Reading the interface between a minibinder and a cupin domain protein

Our target is a cupin domain protein, or possibly one domain of it: MSYFYTSKQGYYPDSFSSIHPHNNYTSGYNPLYQPTYLVRNDLSLNKGSQTGMESTGHQVMLLQDYGKRPLVIDIEKASQLNDKFRTALWTGEHFQVTLMRINVGEDIGLEVHPNTDQFIRIEEGQGLVQMGDSKDNLDFVANATEDYAIIVPAGKWHNLTNTGDKPLKVYVIYAPPQHPFGTVHPTKADAMAAE

We start from this 91-residue minibinder: MTEEEKLVEKFLERKDFESGEDMIEAADELLEIKNPELAKLLEEAMMEVGDRVYDAVQNAETDEELERALNLNEAISVVNMKIYEELKKLQ

A model of the two together, with the target as the first chain:
């Protein structure tokens, strides 16, 4: 792995106009706070599943499982870029980060993890959270929307249902890791079949 | 160096980002050996493959180069799932 320092300088030879980000935190005109990625508007690739070609930088956001490596990433943009039901983003020894997209009218699936705590952050959309000590009695109920955290203790039955009119985009931290390194489940059905 | 380590090193050396299909075929050759230690070593090697593909995406200068790099990145997902399925069967 002796050459990777050059990989962090990702560069597109063609300088096209940046795609405007959805957030407006850059209103102060400080380029040091803007994303460093370049966007190639003339590329004929599928958008949104592997890469986010945003901003004026020299680096493309690429969704892959970065494993145990140090990582600094705009996780809101990574979550919004993800169009798979589940994409592993970082899998270490002690916790795992995944990105999830839940289609309108779908849910993540009622389940329980006996030995794993779960942290879920909503980056886009809204949902209904249900938790309980048994699958037939989900007596903890809450609505959650953008910027909410949902904390699921080990042993708690839980579900998250998209109650909005657009895709629900979240990131999830499992402690300890729940899914294999590099997991990608394009659909909910794929995720249910892998269980 | 063990035989498993030699096989994985050879896998890493023969992968020059030609195509996702080529990567999957090369990984399948190793997984068909049905050796849990080899599959675990391949799983670790896929981290290095991911880094190479990351570099290829960042350094792409044409639509064709970027499309190829993204195709390789999708192949990584396929290989990782195949490794998991194989390790599960060998338990």
């Amino acid at each position: 792995m002796s050459y990777f320092y050059t990989s962090k300088q990702g560069y597109y030879p063609d300088s096209f106009s940046s795609i405007h980000p959805h957030n407006n935190y850059t209103s102060g005109y400080n380029p040091l706070y803007q994303p460093t990625y370049l966007v190639r508007n003339d590329l004929s690739l599928n958008k949104g599943s592997q890469t986010g070609m945003e901003s004026t930088g020299h680096q493309v956001m690429l969704l892959q499982d970065y494993g145990k490596r140090p990582l600094v990433i705009d996780i809101e943009k990574a979550s919004q870029l993800n169009d798979k039901f589940r994409t592993a983003l970082w899998t270490g020894e002690h916790f795992q980060v995944t990105l999830m997209r839940i289609n309108v009218g779908e849910d993540i699936g009622l389940e329980v993890h006996p030995n794993t705590d779960q942290f879920i952050r909503i980056e886009e959309g809204q949902g209904l959270v249900q938790m309980g000590d048994s699958k037939d009695n989900l007596d903890f109920v809450a609505n959650a929307t953008e910027d909410y955290a949902i904390i699921v203790p080990a042993g708690k039955w839980h579900n998250l249902t998209n109650t909005g009119d657009k895709p629900l985009k979240v990131y999830v931290i499992y402690a300890p890791p729940q899914h294999p390194f590099g997991t990608v489940h394009p659909t909910k059905a794929d995720a249910m079949a892998a269980e | 160096m063990t035989e498993e380590e030699k096989l994985v090193e050879k896998f890493l050396e023969r992968k020059d980002f030609e195509s996702g299909e080529d990567m999957i075929e090369a990984a399948d050759e190793l997984l068909e050996i049905k050796n849990p230690e080899l599959a675990k070593l391949l799983e670790e090697a896929m981290m290095e493959v991911g880094d190479r593909v990351y570099d290829a995406v960042q350094n792409a200068e044409t639509d064709e180069e970027l499309e190829r790099a993204l195709n390789l990145n999708e192949a990584i997902s396929v290989v990782n799932m195949k490794i998991y399925e194989e390790l599960k069967k060998l338990q």

All structures and outcomes here are predictions, with no measured affinities behind them.

The site is built mainly from two target loops, one running from Gln59 to Arg69 and the other from Pro180 to His185. The binder presents its third and fourth helices to them, and the fourth also reaches target residues between Leu43 and Met53. Each trial makes one or two replacements in the binder and is compared with the parent sequence, the best design up to that point.

Trial 1. M47E is predicted to impair binding. Met47, on the binder's third helix, rests against the target's Phe181, and with glutamate there the complex cannot be placed reliably. A charged carboxylate is probably a poor substitute for a flexible, nonpolar side chain beside that ring.

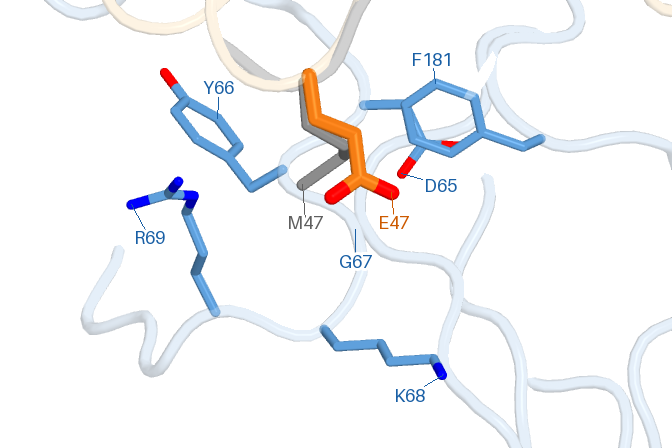
M47E overlaid on the parent's pose near target Phe181 and Arg69, with the old side chain gray, the new one orange and target residues blue. Dashes in these pictures mark polar contacts in a single prediction; the text follows the consensus of the predictions, so the two can differ.

Trial 2. With N73Y, binding is predicted to be greatly impaired. Asn73, on the fourth helix, touches the target's Leu62 and hydrogen-bonds to Gln64 and the backbone of Leu63. The variant has no dependable pose, plausibly because a bulky ring cannot fit where the small amide does.

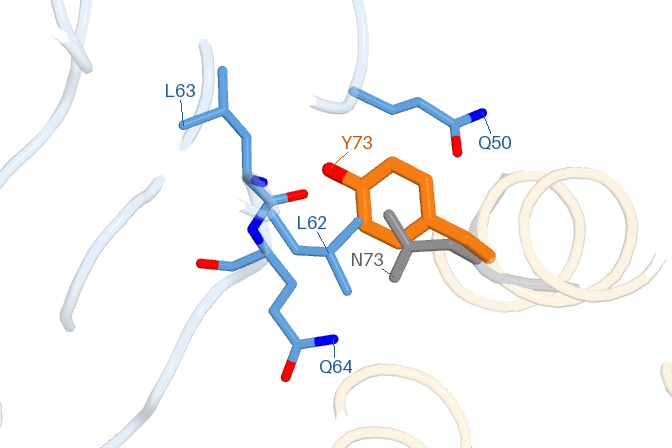
N73Y overlaid on the parent's pose, with target Leu62, Leu63 and Gln64.

Trial 3. Together, Q58R and A60E are predicted to impair binding severely. The binder's Gln58 lies against target Gln59 and Val60 and hydrogen-bonds to the Val60 backbone, while Ala60 sits in a binder loop without a lasting contact. No reliable complex emerges, and we cannot divide the blame between the replacements.

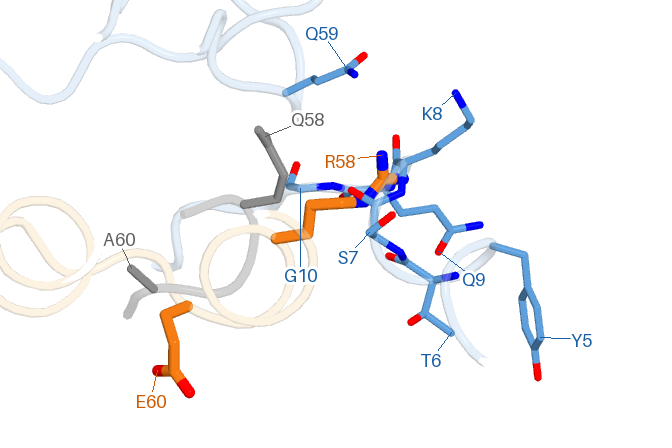
Q58R and A60E overlaid on the parent's pose, with target Tyr5 to Gly10 and Gln59.

Trial 4. D63E leaves predicted binding about the same. Asp63, on the fourth helix, only grazes the target's Leu43 and Ser44. The pose moves and the longer glutamate finds no regular partner, so there seems little to lose here.

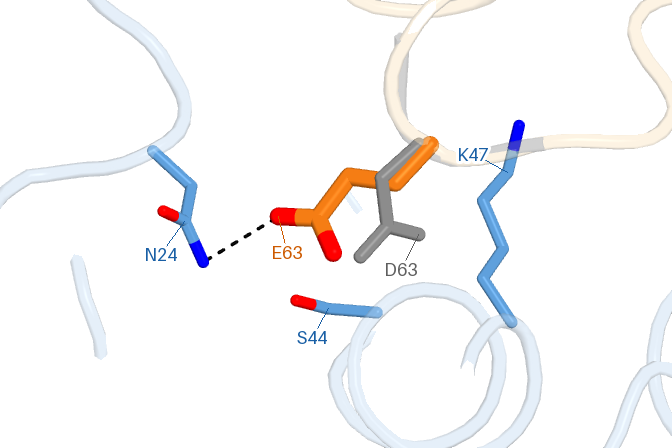
D63E with the old binder overlaid on the new pose, near target Asn24, Ser44 and Lys47.

Trial 5. D63H also makes little difference to predicted binding. Histidine holds no contact either, and as the pose shifts the binder's Asp51 stops resting against target Arg69. Position 63 appears not to need its negative charge, and we keep the starting sequence.

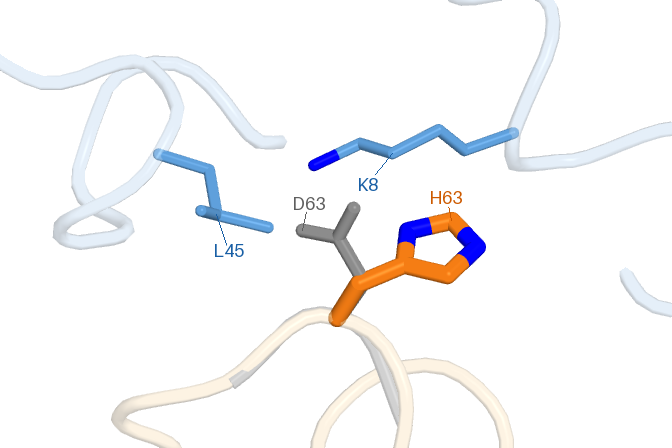
D63H with the old binder overlaid on the new pose, near target Lys8 and Leu45.

Trial 6. D51E is predicted to improve binding. On the third helix, Asp51 lies against the target's Arg69 and forms a salt bridge with it. Glutamate keeps the contact without the bridge, and the binder's Gln58 slips off target Gln59. These losses do not explain the gain, though extra length may let the helix settle better. Glu51 enters the parent sequence.

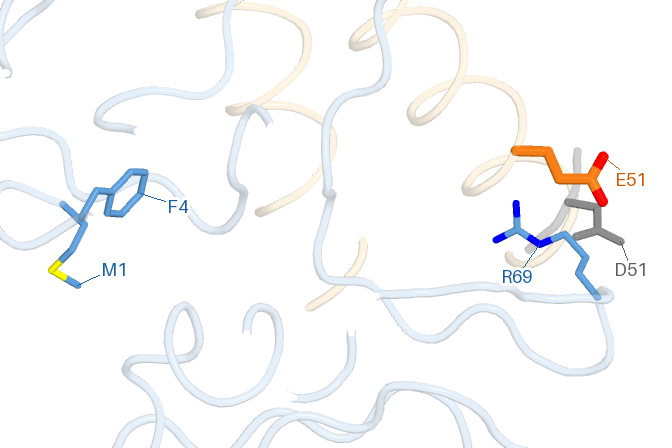
D51E with target Met1, Phe4 and Arg69.

Trial 7. For G50S, predicted binding is essentially unchanged. This third-helix position hydrogen-bonds through its backbone to the target's Gln64, with either residue. The pose adjusts, but the hydroxyl adds no contact, and glycine stays.

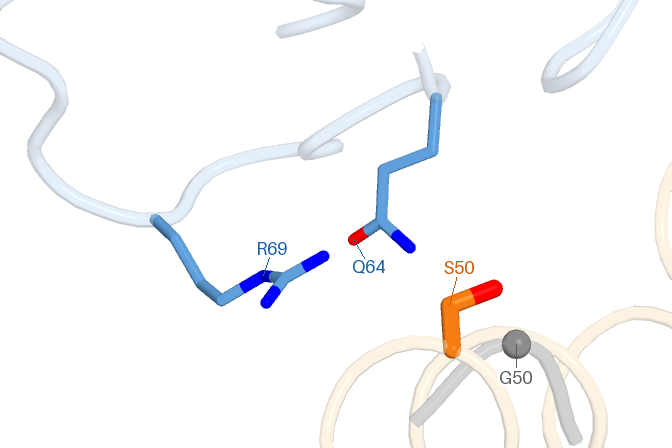
G50S with target Gln64 and Arg69.

Trial 8. I76Q is predicted to improve binding greatly. Ile76, on the fourth helix, has no persistent target contact, and glutamine merely brushes the target's Gln64 in a shifted pose. An amide may suit that polar neighbor better, but so light a contact cannot account for the size of the gain. We carry Gln76 forward.

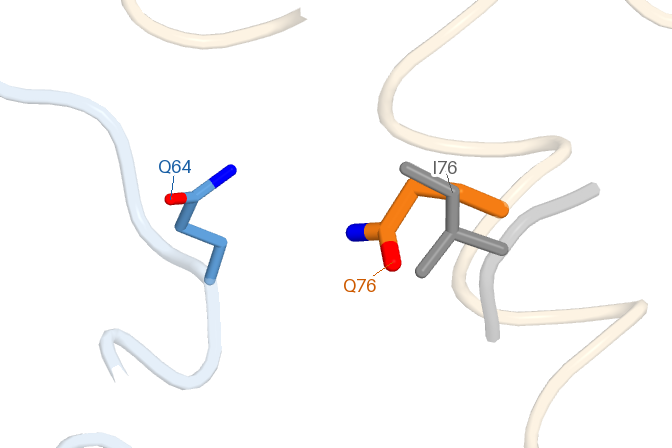
I76Q beside target Gln64.

Trial 9. The pair E67V and K88D is predicted to impair binding. Both lie on the fourth helix. In the current parent, Glu67 sits against target Pro13 and Phe16, whereas valine only skims Tyr5. Lys88 hydrogen-bonds to the backbone of target Ala194, and aspartate loses that link. The pose moves, and either replacement could be responsible.

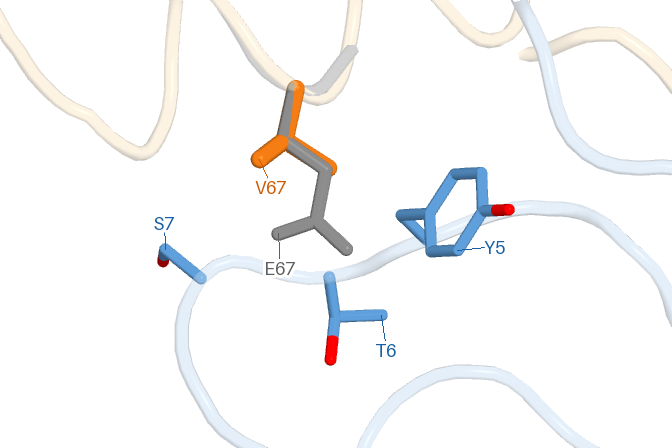
E67V with the old binder overlaid on the new pose, near target Tyr5, Thr6 and Ser7.

Trial 10. Combining G50S with Y84H is predicted to improve binding. Ser50 keeps the backbone bond to target Gln64 and now also hydrogen-bonds to Arg69 and the Asp65 backbone. On the fourth helix, His84 retains tyrosine's contact with target Pro180, adds Thr183 and hydrogen-bonds to the Phe181 backbone. In the shifted pose, binder Glu43 leaves Phe181 and binder Asn73 loses its bond to Gln64. The new polar contacts plausibly outweigh these losses. Serine alone was neutral in an earlier parent, but histidine is untested alone, so we credit the pair and keep both.

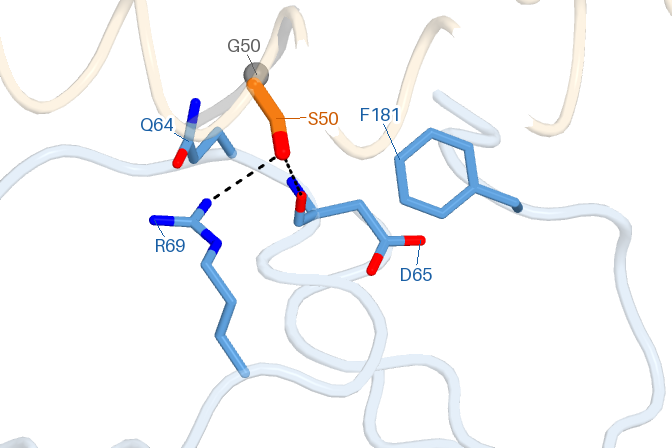
G50S with the old binder overlaid on the new pose, near target Gln64, Asp65, Arg69 and Phe181.

Trial 11. Q58L with K82Y is predicted to impair binding. Leucine has no amide to bond to the target's Val60 backbone, and it loses the contacts with Gln59 and Val60 as the pose shifts. Binder position 82, on the fourth helix, engages the target with neither residue. That makes position 58 the likelier cause, though it is not isolated.

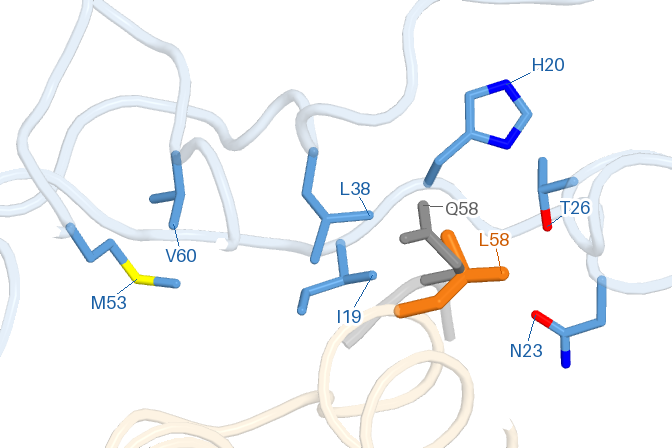
Q58L with target residues including Leu38, Met53 and Val60.

Trial 12. A large impairment of binding is predicted for S50F. Phenylalanine keeps the backbone bond to target Gln64 and presses against Gln64, Asp65, Phe181 and Gly182, but gives up the bonds to Asp65 and Arg69. Binder Asn80 gains a bond to the Phe181 backbone, yet Asn73, Asn80 and His84 lose their links to target Leu63, Gly182 and Thr183, respectively. Since glycine and serine both fit, the ring probably wedges the binder out of position.

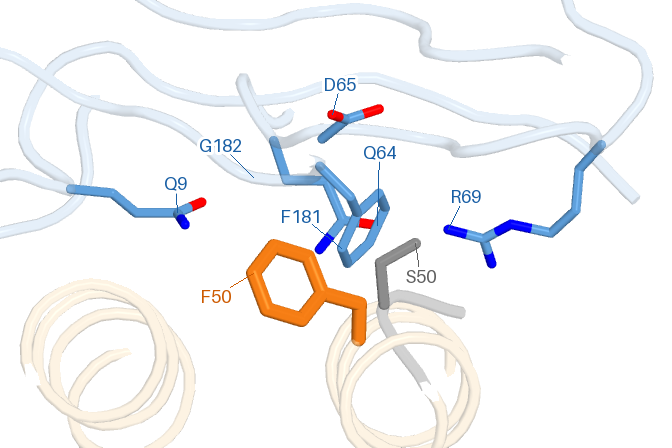
S50F with target Gln64, Asp65, Arg69, Phe181 and Gly182.

Trial 13. Y54L is predicted to impair binding sharply. On the third helix, leucine preserves tyrosine's contacts with target Leu62 and Tyr66 but cannot hydrogen-bond to Gln59. The pose changes, Ser50 loses its bond to target Asp65, and Gln58 leaves target Val60. New contacts from binder Leu66 to target Arg40 and from Gln76 to target Gln64 do not compensate. Tyrosine's reach and hydroxyl seem to help hold the helix in register.

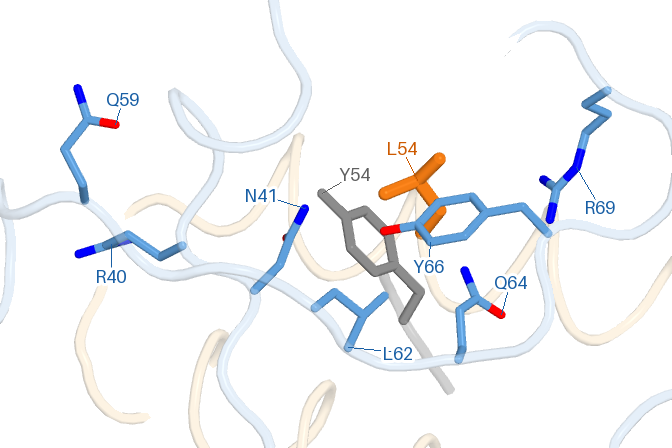
Y54L with target Gln59, Leu62, Gln64 and Tyr66.

Trial 14. The reversal E51D is predicted to impair binding. Aspartate keeps the contact with target Arg69 and restores the salt bridge in a shifted pose. Glutamate is thus preferred in two backgrounds, for reasons the contacts leave unexplained, and a salt bridge alone proves a poor guide.

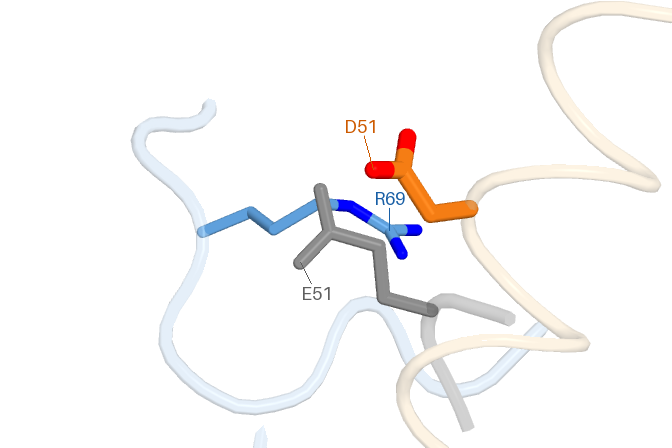
E51D beside target Arg69.

Trial 15. With V57P, predicted binding is severely impaired. The binder's Val57 nestles against target Val60 and Leu62, and the variant yields no trustworthy pose. Proline lacks the backbone hydrogen a helix needs, so it probably distorts the third helix as well as disturbing this nonpolar contact.

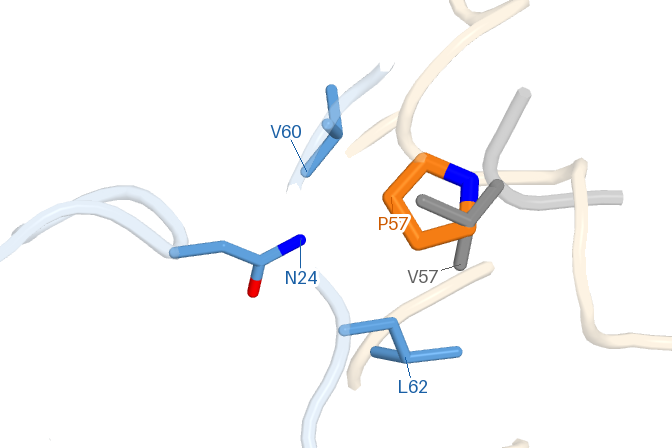
V57P overlaid on the parent's pose, with target Asn24, Val60 and Leu62.

Trial 16. A60E, now by itself, is predicted to impair binding. Neither residue holds a target contact from this binder loop, though the pose shifts and binder Ser77 meets target Val184. The contacts offer no explanation, and the effect may be indirect, through the loop's shape or charge.

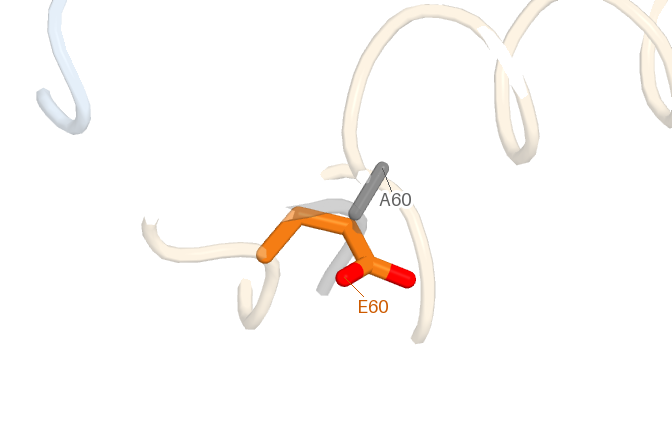
A60E, with no target residue close enough to be drawn.

Trial 17. K88I is predicted to impair binding. Isoleucine cannot reproduce lysine's hydrogen bond to the target's Ala194 backbone and finds no other partner. Binder Ser77 again meets target Val184 as the pose moves. Aspartate also lost the bond, suggesting that this position needs a long hydrogen-bond donor.

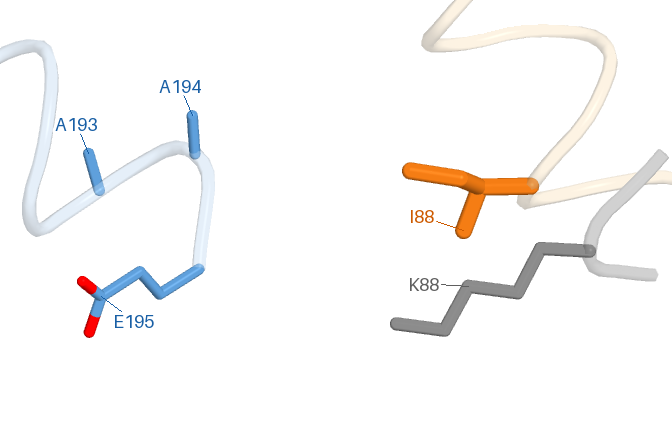
K88I with target Ala193, Ala194 and Glu195.

Trial 18. For M81V, the prediction is greatly impaired binding. Met81 extends from the fourth helix to target Thr183 and Val184, and valine reaches neither. Binder His84 also loses Thr183 in the new pose, although Asn73 regains its bond to target Gln64. Nonpolar character apparently is not enough without length.

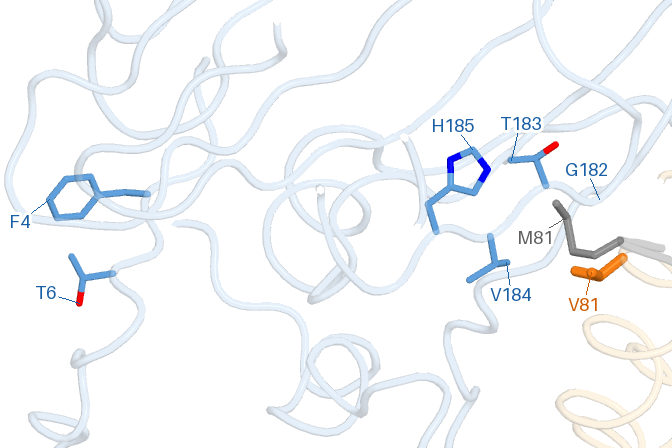
M81V with target Gly182, Thr183, Val184 and His185.

The best design is the one from trial 10, carrying G50S, D51E, I76Q and Y84H. It is predicted to bind far better than the start, through a confidently modelled interface.

Its sequence is: MTEEEKLVEKFLERKDFESGEDMIEAADELLEIKNPELAKLLEEAMMEVSERVYDAVQNAETDEELERALNLNEAQSVVNMKIHEELKKLQ

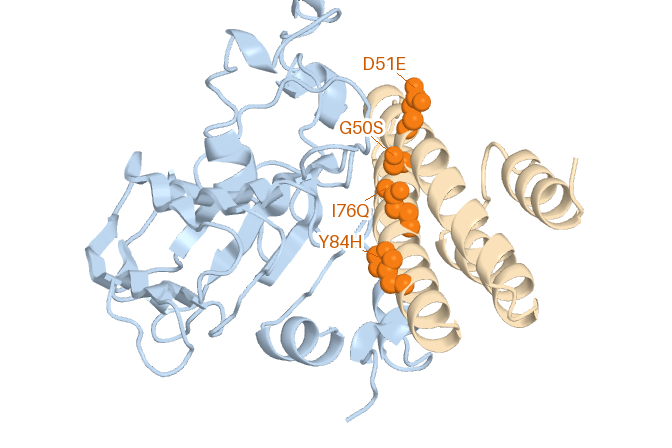
The whole final complex, with the target pale blue, the binder pale orange and side chains that differ from the start as orange spheres.

So what does this target want? Along its Gln59 to Arg69 loop, the predictions favor nonpolar contact framed by hydrogen bonds. The binder's Tyr54 and Val57 cover target Leu62, with tyrosine also bonding to Gln59, while the amides of binder Gln58 and Asn73 engage the loop's backbone. They favor a small residue at binder position 50, glutamate over aspartate at 51, and glutamine over isoleucine at 76, although contacts explain the latter two poorly.

From target Pro180 onward, the predictions favor long, flexible nonpolar side chains, with binder Met47 against Phe181 and Met81 against Thr183 and Val184. Binder Asn80, never varied, lies against Phe181 and Gly182. His84 is favored in combination with Ser50, and Lys88 supplies a donor for the target's Ala194 backbone.

The predictions argue against bulky rings at binder positions 50 and 73, glutamate at 47 or 60, proline at 57, and shorter nonpolar substitutes at 54, 81 and 88. Position 63 tolerates both replacements tried.